# Designing a minibinder for a rhodanese-like domain

The target is a rhodanese-like domain-containing protein from Blastopirellula marina.

Target sequence: MQSINADQLKTRQNQGERLTLINTLSEASFESTRIPGSINIPLEKSDFEKRVEQTIGGKNQPVVLYCASADCHSSTKAAKRLEESGFTEVMDFEGGAKEWEEQGGHLAHAS

Starting binder: NQNNYYEYDFLNYLNAAERILSASKGKDSKEQRKEKKRQIRSLFKDVSYEKLPKKYKKMYRKFLQ

The two are predicted to dock like this:
């Protein structure tokens, strides 16, 4: 399983890559705190893999998964499920929103 | 002048919006349309309308009004 950290993610975004970032937490958690431009697909949905495939345009498209922090593990579980379903370019941003902010990234919040 | 910074952030939001709108293979159910609208509204809550390029202001209004 590929891991990606905040520096790698920022570097690829700054180089113009349009990576699809998926937040695997509940709708409530996503509405509260999120990485700008990410999409919420909760791991708890029974059709999680299908929703991801439809969103990114196929199982061969790159996808980055994240959740709140390294203690969360939701994104890692999601990454394993996607790989088991035949996704070929799955990246796990294990440090999540917490690492993103600690490394100077901006987070969007509920007003 | 904030155009360069907001254009990079806004392109990420537009890419996400396009992914959300393209997520279904068939006609959307009532629940799928509601979910897409929720996701689009959440996505654009943090975008300053006044700083959007003109062509994107129309799309913003369509989904947030």
């Amino acid at each position: 399983m590929q891991s990606i950290n905040a520096d790698q993610l920022k570097t690829r975004q700054n180089q113009g890559e349009r990576l699809t970032l998926i937040n695997t937490l509940s709708e409530a958690s996503f509405e509260s705190t999120r990485i700008p431009g990410s999409i919420n697909i909760p791991l708890e949905k029974s059709d999680f893999e299908k929703r991801v495939e439809q969103t990114i345009g196929g199982k061969n498209q790159p996808v980055v998964l994240y959740c709140a922090s390294a203690d969360c593990h939701s994104s890692t579980k999601a990454a394993k499920r996607l790989e088991e379903s035949g996704f070929t370019e799955v990246m796990d941003f294990e440090g999540g929103a917490k690492e993103w902010e600690e490394q100077g990234g901006h987070l969007a919040h509920a007003s | 002048n904030q155009n360069n910074y907001y254009e990079y952030d806004f392109l990420n939001y537009l890419n996400a919006a396009e992914r959300i709108l393209s997520a279904s293979k068939g006609k959307d159910s009532k629940e799928q349309r509601k979910e897409k609208k929720r996701q689009i509204r959440s996505l654009f809550k943090d975008v300053s309308y006044e700083k959007l390029p003109k062509k994107y202001k129309k799309m913003y209004r369509k989904f947030l009004q």

All structures and binding effects here are computed, not observed.

## The binder's helices

Q: The starting binder has no reliable placement on the target. After A23S/K25S, in helix 1 and the following loop, does it bind more or less avidly?

A: Apparently neither; predicted binding looks unchanged. Its placement stays uncertain, and the start remains the current lead.

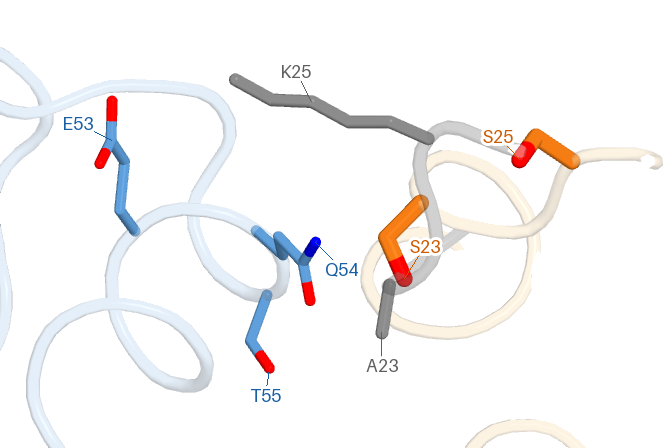
A23S/K25S near target E53, Q54 and T55, with old side chains gray, new ones orange and target residues blue. In every panel, a dashed line is a polar contact in that particular model; the discussion ignores those that don't recur across predictions.

Q: Tell me whether Q32E/S42R/L64M, in helices 2 and 3 of this unplaced binder, affects binding.

A: It seems to: predicted binding improves, giving a new lead. R42 forms a salt bridge with target E31, touches target E27 and hydrogen-bonds to target N40. The other two make no lasting contact, so arginine meeting an acidic patch is the likeliest explanation.

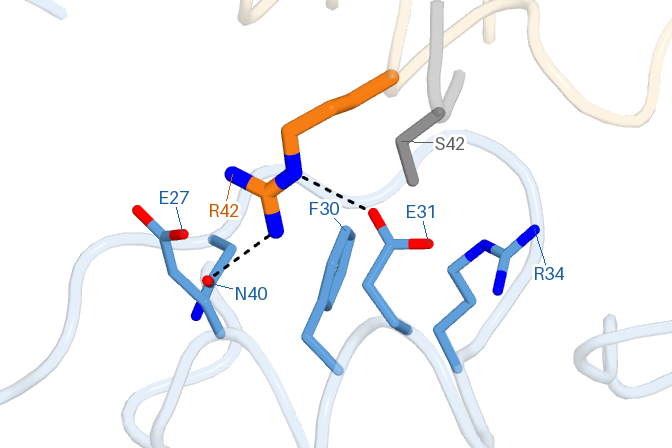
S42R with target E27, F30, E31, R34 and N40.

Q: Binder R19 hydrogen-bonds to the backbone of target T55 and I56, while binder I20 and L43 touch target I39 and G37, respectively. Rate R19Q/I20M/L43F: helps, hurts, or neutral?

A: Hurts badly, by prediction. The binder no longer docks reliably, perhaps because three contacts are disturbed at once.

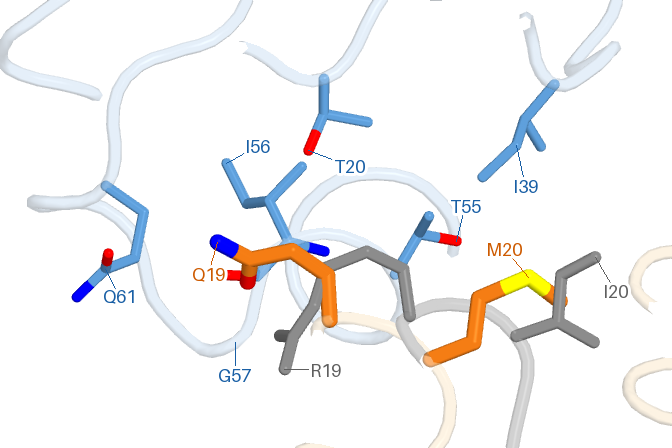
R19Q/I20M with target T20, I39, T55, I56, G57 and Q61.

Q: Binder L14 grazes target R18, and binder L43 rests on target G37. True or false: L14I/L43M weakens binding.

A: True, predicted binding becomes far weaker, and the placement is lost. Both steps replacing L43 fare badly, hinting that leucine's shape suits this spot, though neither isolates it.

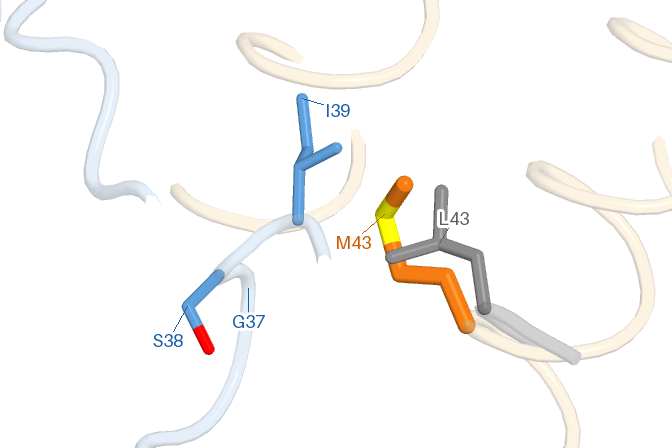
L43M with target G37, S38 and I39.

## The binder's N-terminal region

Q: Binder Y8 and A17, in helix 1, have no stable target contacts. Is Y8L/A17I an improvement over the current lead?

A: Yes, a predicted improvement, and it is kept. L8 meets target Q13 and binder D9 gains target P36, while I17 stays out of contact. Helix 1 may sit better, although binder R42 and L43 lose contacts.

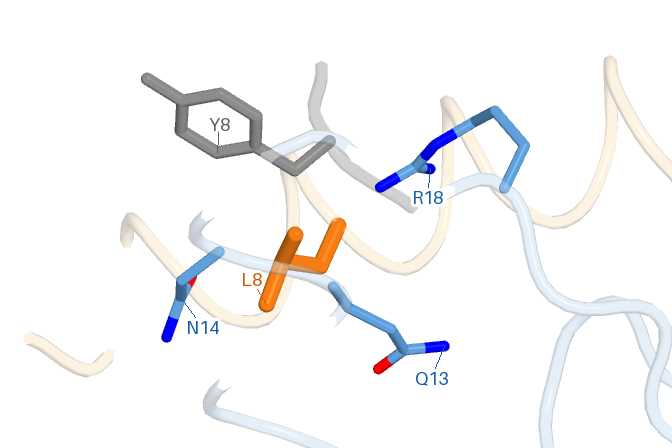
Y8L with target Q13, N14 and R18.

Q: Binder L8 touches target Q13, binder Y13 covers target P36 and G37, and binder N15 skims target R18 to T20. After L8T/Y13H/N15D, is binding more or less avid?

A: Apparently neither, by prediction, so the lead stands. T8 and H13 retain those partners, H13 adds a hydrogen bond to the target G37 backbone, and D15 only brushes target R18. Gains and losses elsewhere may cancel.

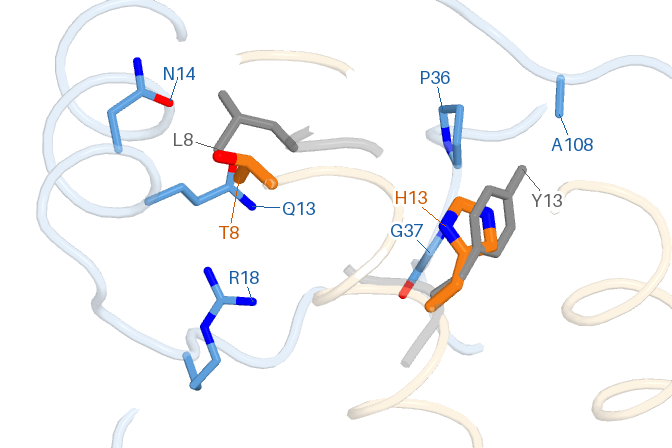
Y13H/L8T with target Q13, N14, R18, P36, G37 and A108.

Q: Binder Y5 lies against target K10, G104 and G105 and hydrogen-bonds to the target Q103 backbone; binder K45 has no consistent partner. Tell me whether Y5W/K45R affects binding.

A: It seems to: predicted binding improves, and both are carried forward. W5 gives up the hydrogen bond but also covers target W100 and Q103. The larger ring may help, as R45 has no consistent partner either.

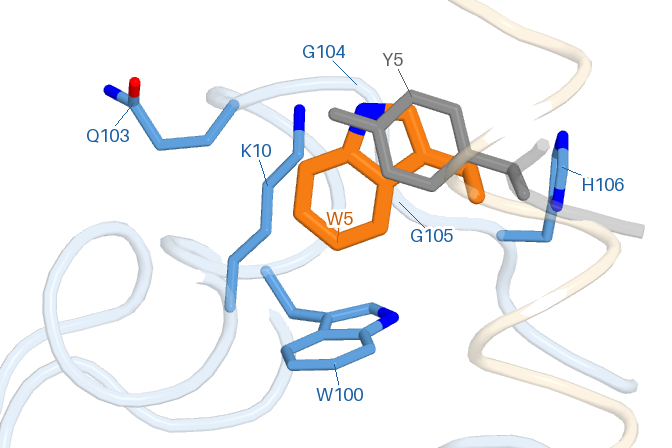
Y5W with target K10, W100, Q103, G104, G105 and H106.

Q: Binder W5 covers that patch, and binder Y6 touches target H106. Rate W5Y/Y6S: helps, hurts, or neutral?

A: Helps, by prediction, making a new lead. Both residues merely graze target H106, but binder N3 now meets target A108 and the H109 backbone. Smaller side chains may let the loop settle differently; tryptophan is evidently dispensable.

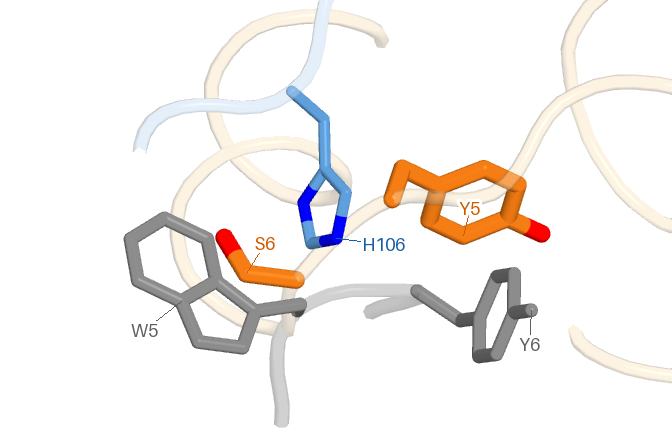
W5Y/Y6S near target H106, with the old binder overlaid on the new pose.

Q: Binder S6 brushes target H106, binder N12 brushes target Q13, P36 and G37, and binder R45 brushes target S111. True or false: S6L/N12Y/R45D weakens binding.

A: True, it is predicted to be far weaker. Y12 presses against target Q13, L19 and L21, while L6 and D45 lack partners. The binder shifts and loses its N3 contacts, possibly displaced by the bulky tyrosine.

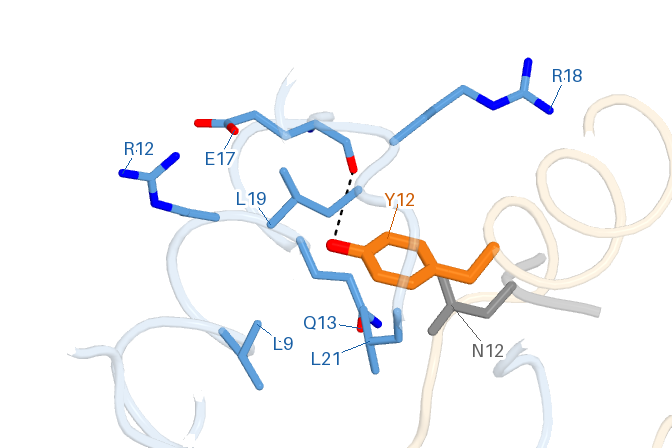
N12Y with target L9, R12, Q13, E17, R18, L19 and L21.

Q: Binder L8 touches target Q13 and N14; binder K25 and K34 have no lasting contacts. Is L8S/K25S/K34E an improvement over the current lead?

A: Yes, a predicted improvement, and all three stay. S8 only skims its former partners, and S25 and E34 remain out of contact. The contacts do not explain the gain.

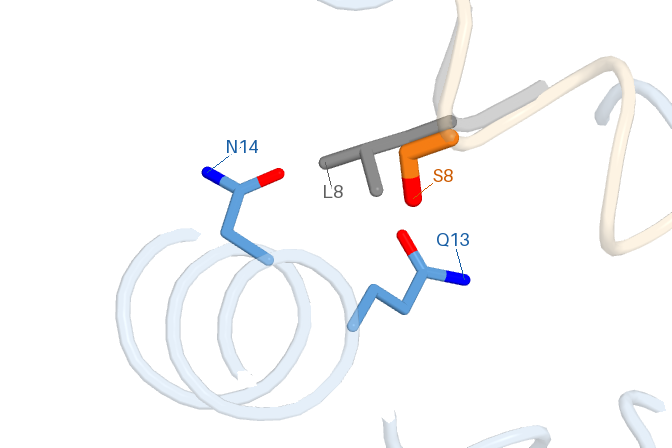
L8S with target Q13 and N14.

## The polar face of helix 2

Q: Binder E35 forms salt bridges with target K45 and R51, and binder D46 with target R34. After E35I/D46S, is binding more or less avid?

A: Less avid, the prediction suggests. Neither new residue is charged, and all three bridges disappear. These basic target residues probably favor acidic partners.

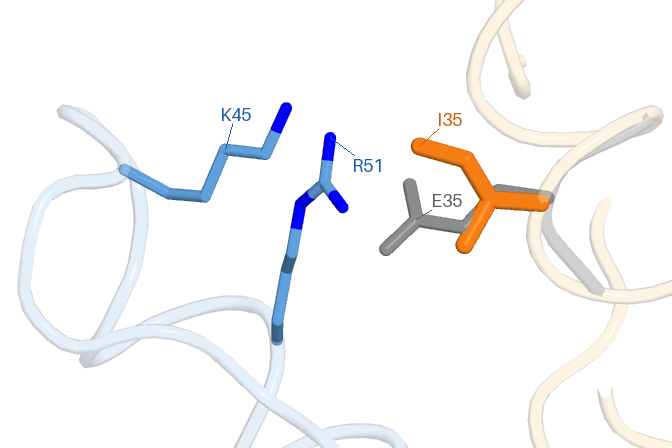
E35I with target K45 and R51.

Q: Binder Q39 touches target N40 and hydrogen-bonds to its backbone; binder R45 pairs with target E31, close to the like-charged target R34. Tell me whether Q39R/R45Q affects binding.

A: It seems to: predicted binding weakens sharply. R39 keeps the hydrogen bond and leans on target I39, but Q45 loses the salt bridge. That loss may matter, as may a new positive charge near the target's basic residues.

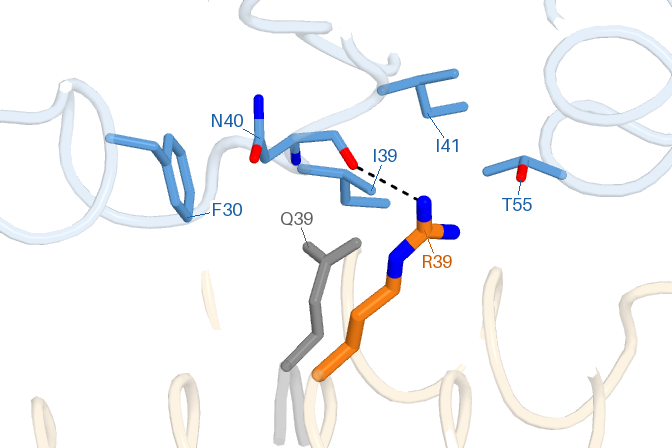
Q39R with target F30, I39, N40, I41 and T55.

## Helix 1 and its neighbors

Q: Binder N3 holds target A108 and H109, binder N12 grazes target G37 and nearby residues, and binder R19 hydrogen-bonds to the target T55 backbone. Rate N3L/N12G/R19G: helps, hurts, or neutral?

A: Hurts greatly, by prediction. L3 disengages, and the glycines make only glancing contact. Two hydrogen bonds go, and glycine's flexibility may also loosen helix 1.

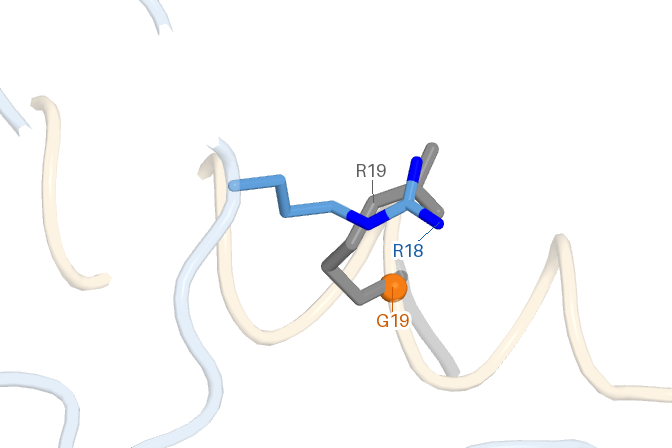
R19G near target R18, with the old binder overlaid on the new pose.

Q: Binder D9 rests on target P36, and binder A23 on target Q54. True or false: D9G/A23P weakens binding.

A: True, predicted binding is far weaker, with no dependable placement. Glycine and proline both tend to destabilize helices, a plausible cause here.

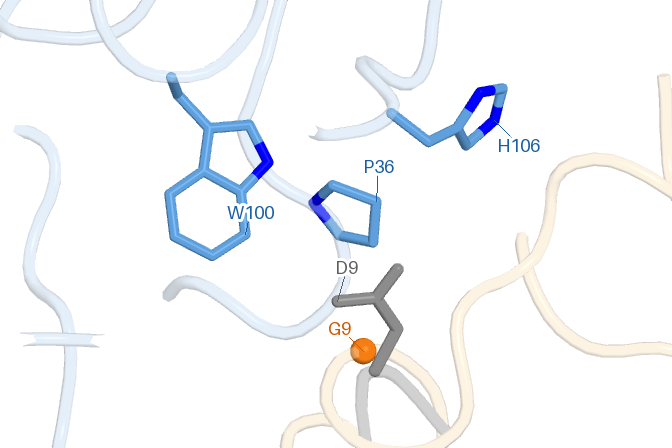
D9G with target P36, W100 and H106.

Q: Binder A16 sits against target I39, and binder R38 pairs with target E27. Is A16V/R38E an improvement over the current lead?

A: No, it is predicted to be much worse. V16 only skims target G37 and I39, and E38 loses the bridge. Branched valine may fit poorly, and target E27 may repel glutamate.

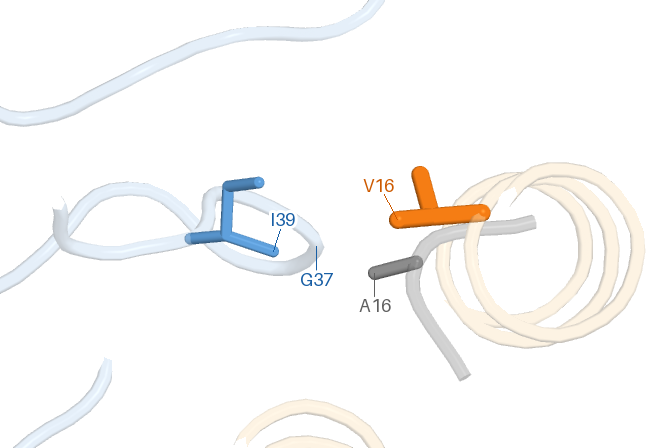
A16V with target G37 and I39.

Q: Binder S6 brushes target H106, binder A23 touches target Q54, and binder R45 pairs with target E31. After S6K/A23L/R45Y, is binding more or less avid?

A: Much less avid, the prediction suggests. K6 grazes target G104, L23 moves to target G57, and Y45 loses the bridge. Binder A16 and R19 also lose contacts, so leucine may push helix 1 aside.

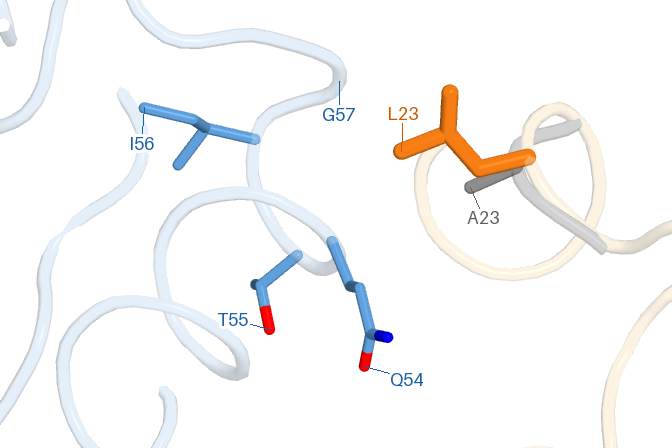
A23L with target Q54, T55, I56 and G57, with the old binder overlaid on the new pose.

Q: Binder N3 holds target A108 and H109, while binder E32 lies near the like-charged target D47. Tell me whether N3G/E32Q affects binding.

A: It seems to: predicted binding weakens. Q32 removes the charge clash and hydrogen-bonds to target Q54, but G3 detaches. Losing that loop anchor may outweigh the gain.

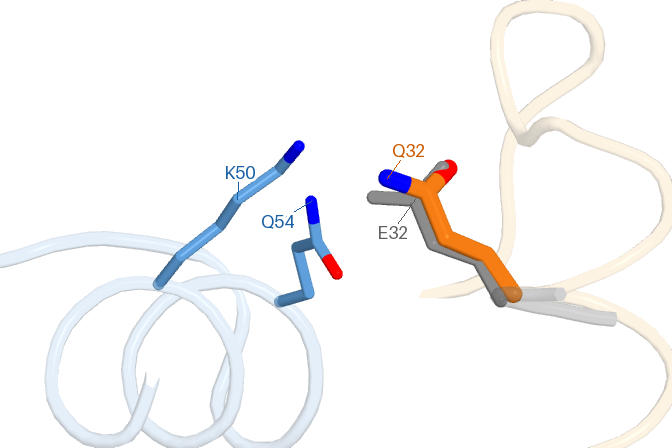
E32Q with target K50 and Q54, with the old binder overlaid on the new pose.

## Around the target's E27 and E31

Q: Binder A23 touches target Q54; binder R42 bridges target E27 and E31 and lies against target F30 and R34. Rate A23D/R42N: helps, hurts, or neutral?

A: Hurts severely, by prediction. D23 just brushes target Q54, and N42 keeps only target F30. Short, neutral asparagine probably cannot satisfy the two glutamates.

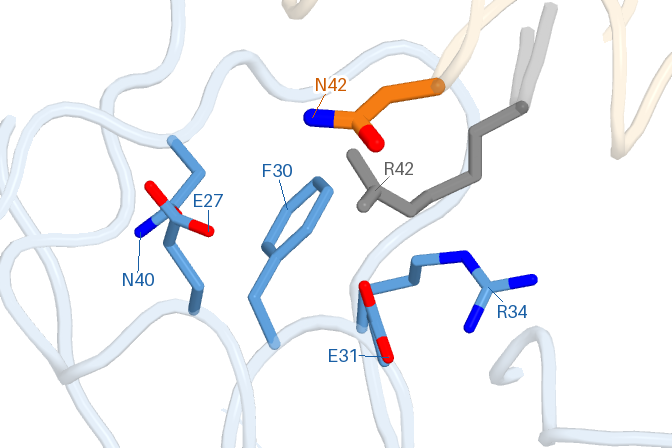
R42N with target E27, F30, E31, R34 and N40.

Q: Binder I20 touches target I39, and binder R42 has those same partners. True or false: I20Y/R42A weakens binding.

A: True, predicted binding is far weaker. Y20 still meets target I39, but A42 reaches nothing, and binder Q39 leaves target N40. This again points to R42, though it is never replaced alone.

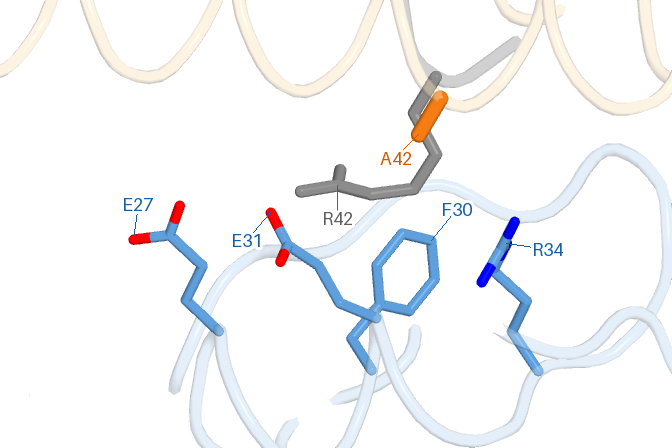
R42A with target E27, F30, E31 and R34.

## What this target wants

The best design comes from step 10, with a confidently modelled interface and far better predicted binding than the start.

Final binder: NQNNYSESDFLNYLNAIERILSASSGKDSKEEREEKKRQIRRLFRDVSYEKLPKKYKKMYRKFMQ

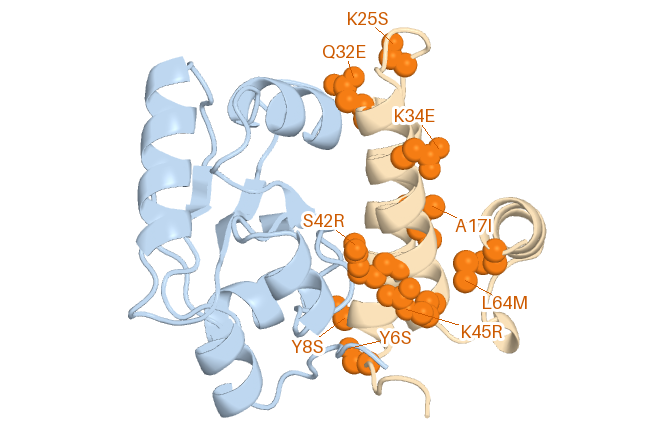
The final complex, with the target pale blue, the binder pale orange and side chains that differ from the start as orange spheres.

The predictions favor complementary charges along binder helix 2: arginines at 38, 42 and 45 for target E27 and E31, E35 for target K45 and R51, and D46 for target R34. Position 42 has the strongest support, though every step combines replacements.

They also favor close-fitting side chains over target P36, G37 and I39: a ring at binder position 13, small A16, and aliphatic I20 and L43. Binder N3, R19 and Q39 supply hydrogen bonds to the target backbone, and small residues suit binder positions 6 and 23.

They disfavor removing or reversing the paired charges, adding bulk at binder positions 12, 16 or 23, and putting glycine or proline into helix 1.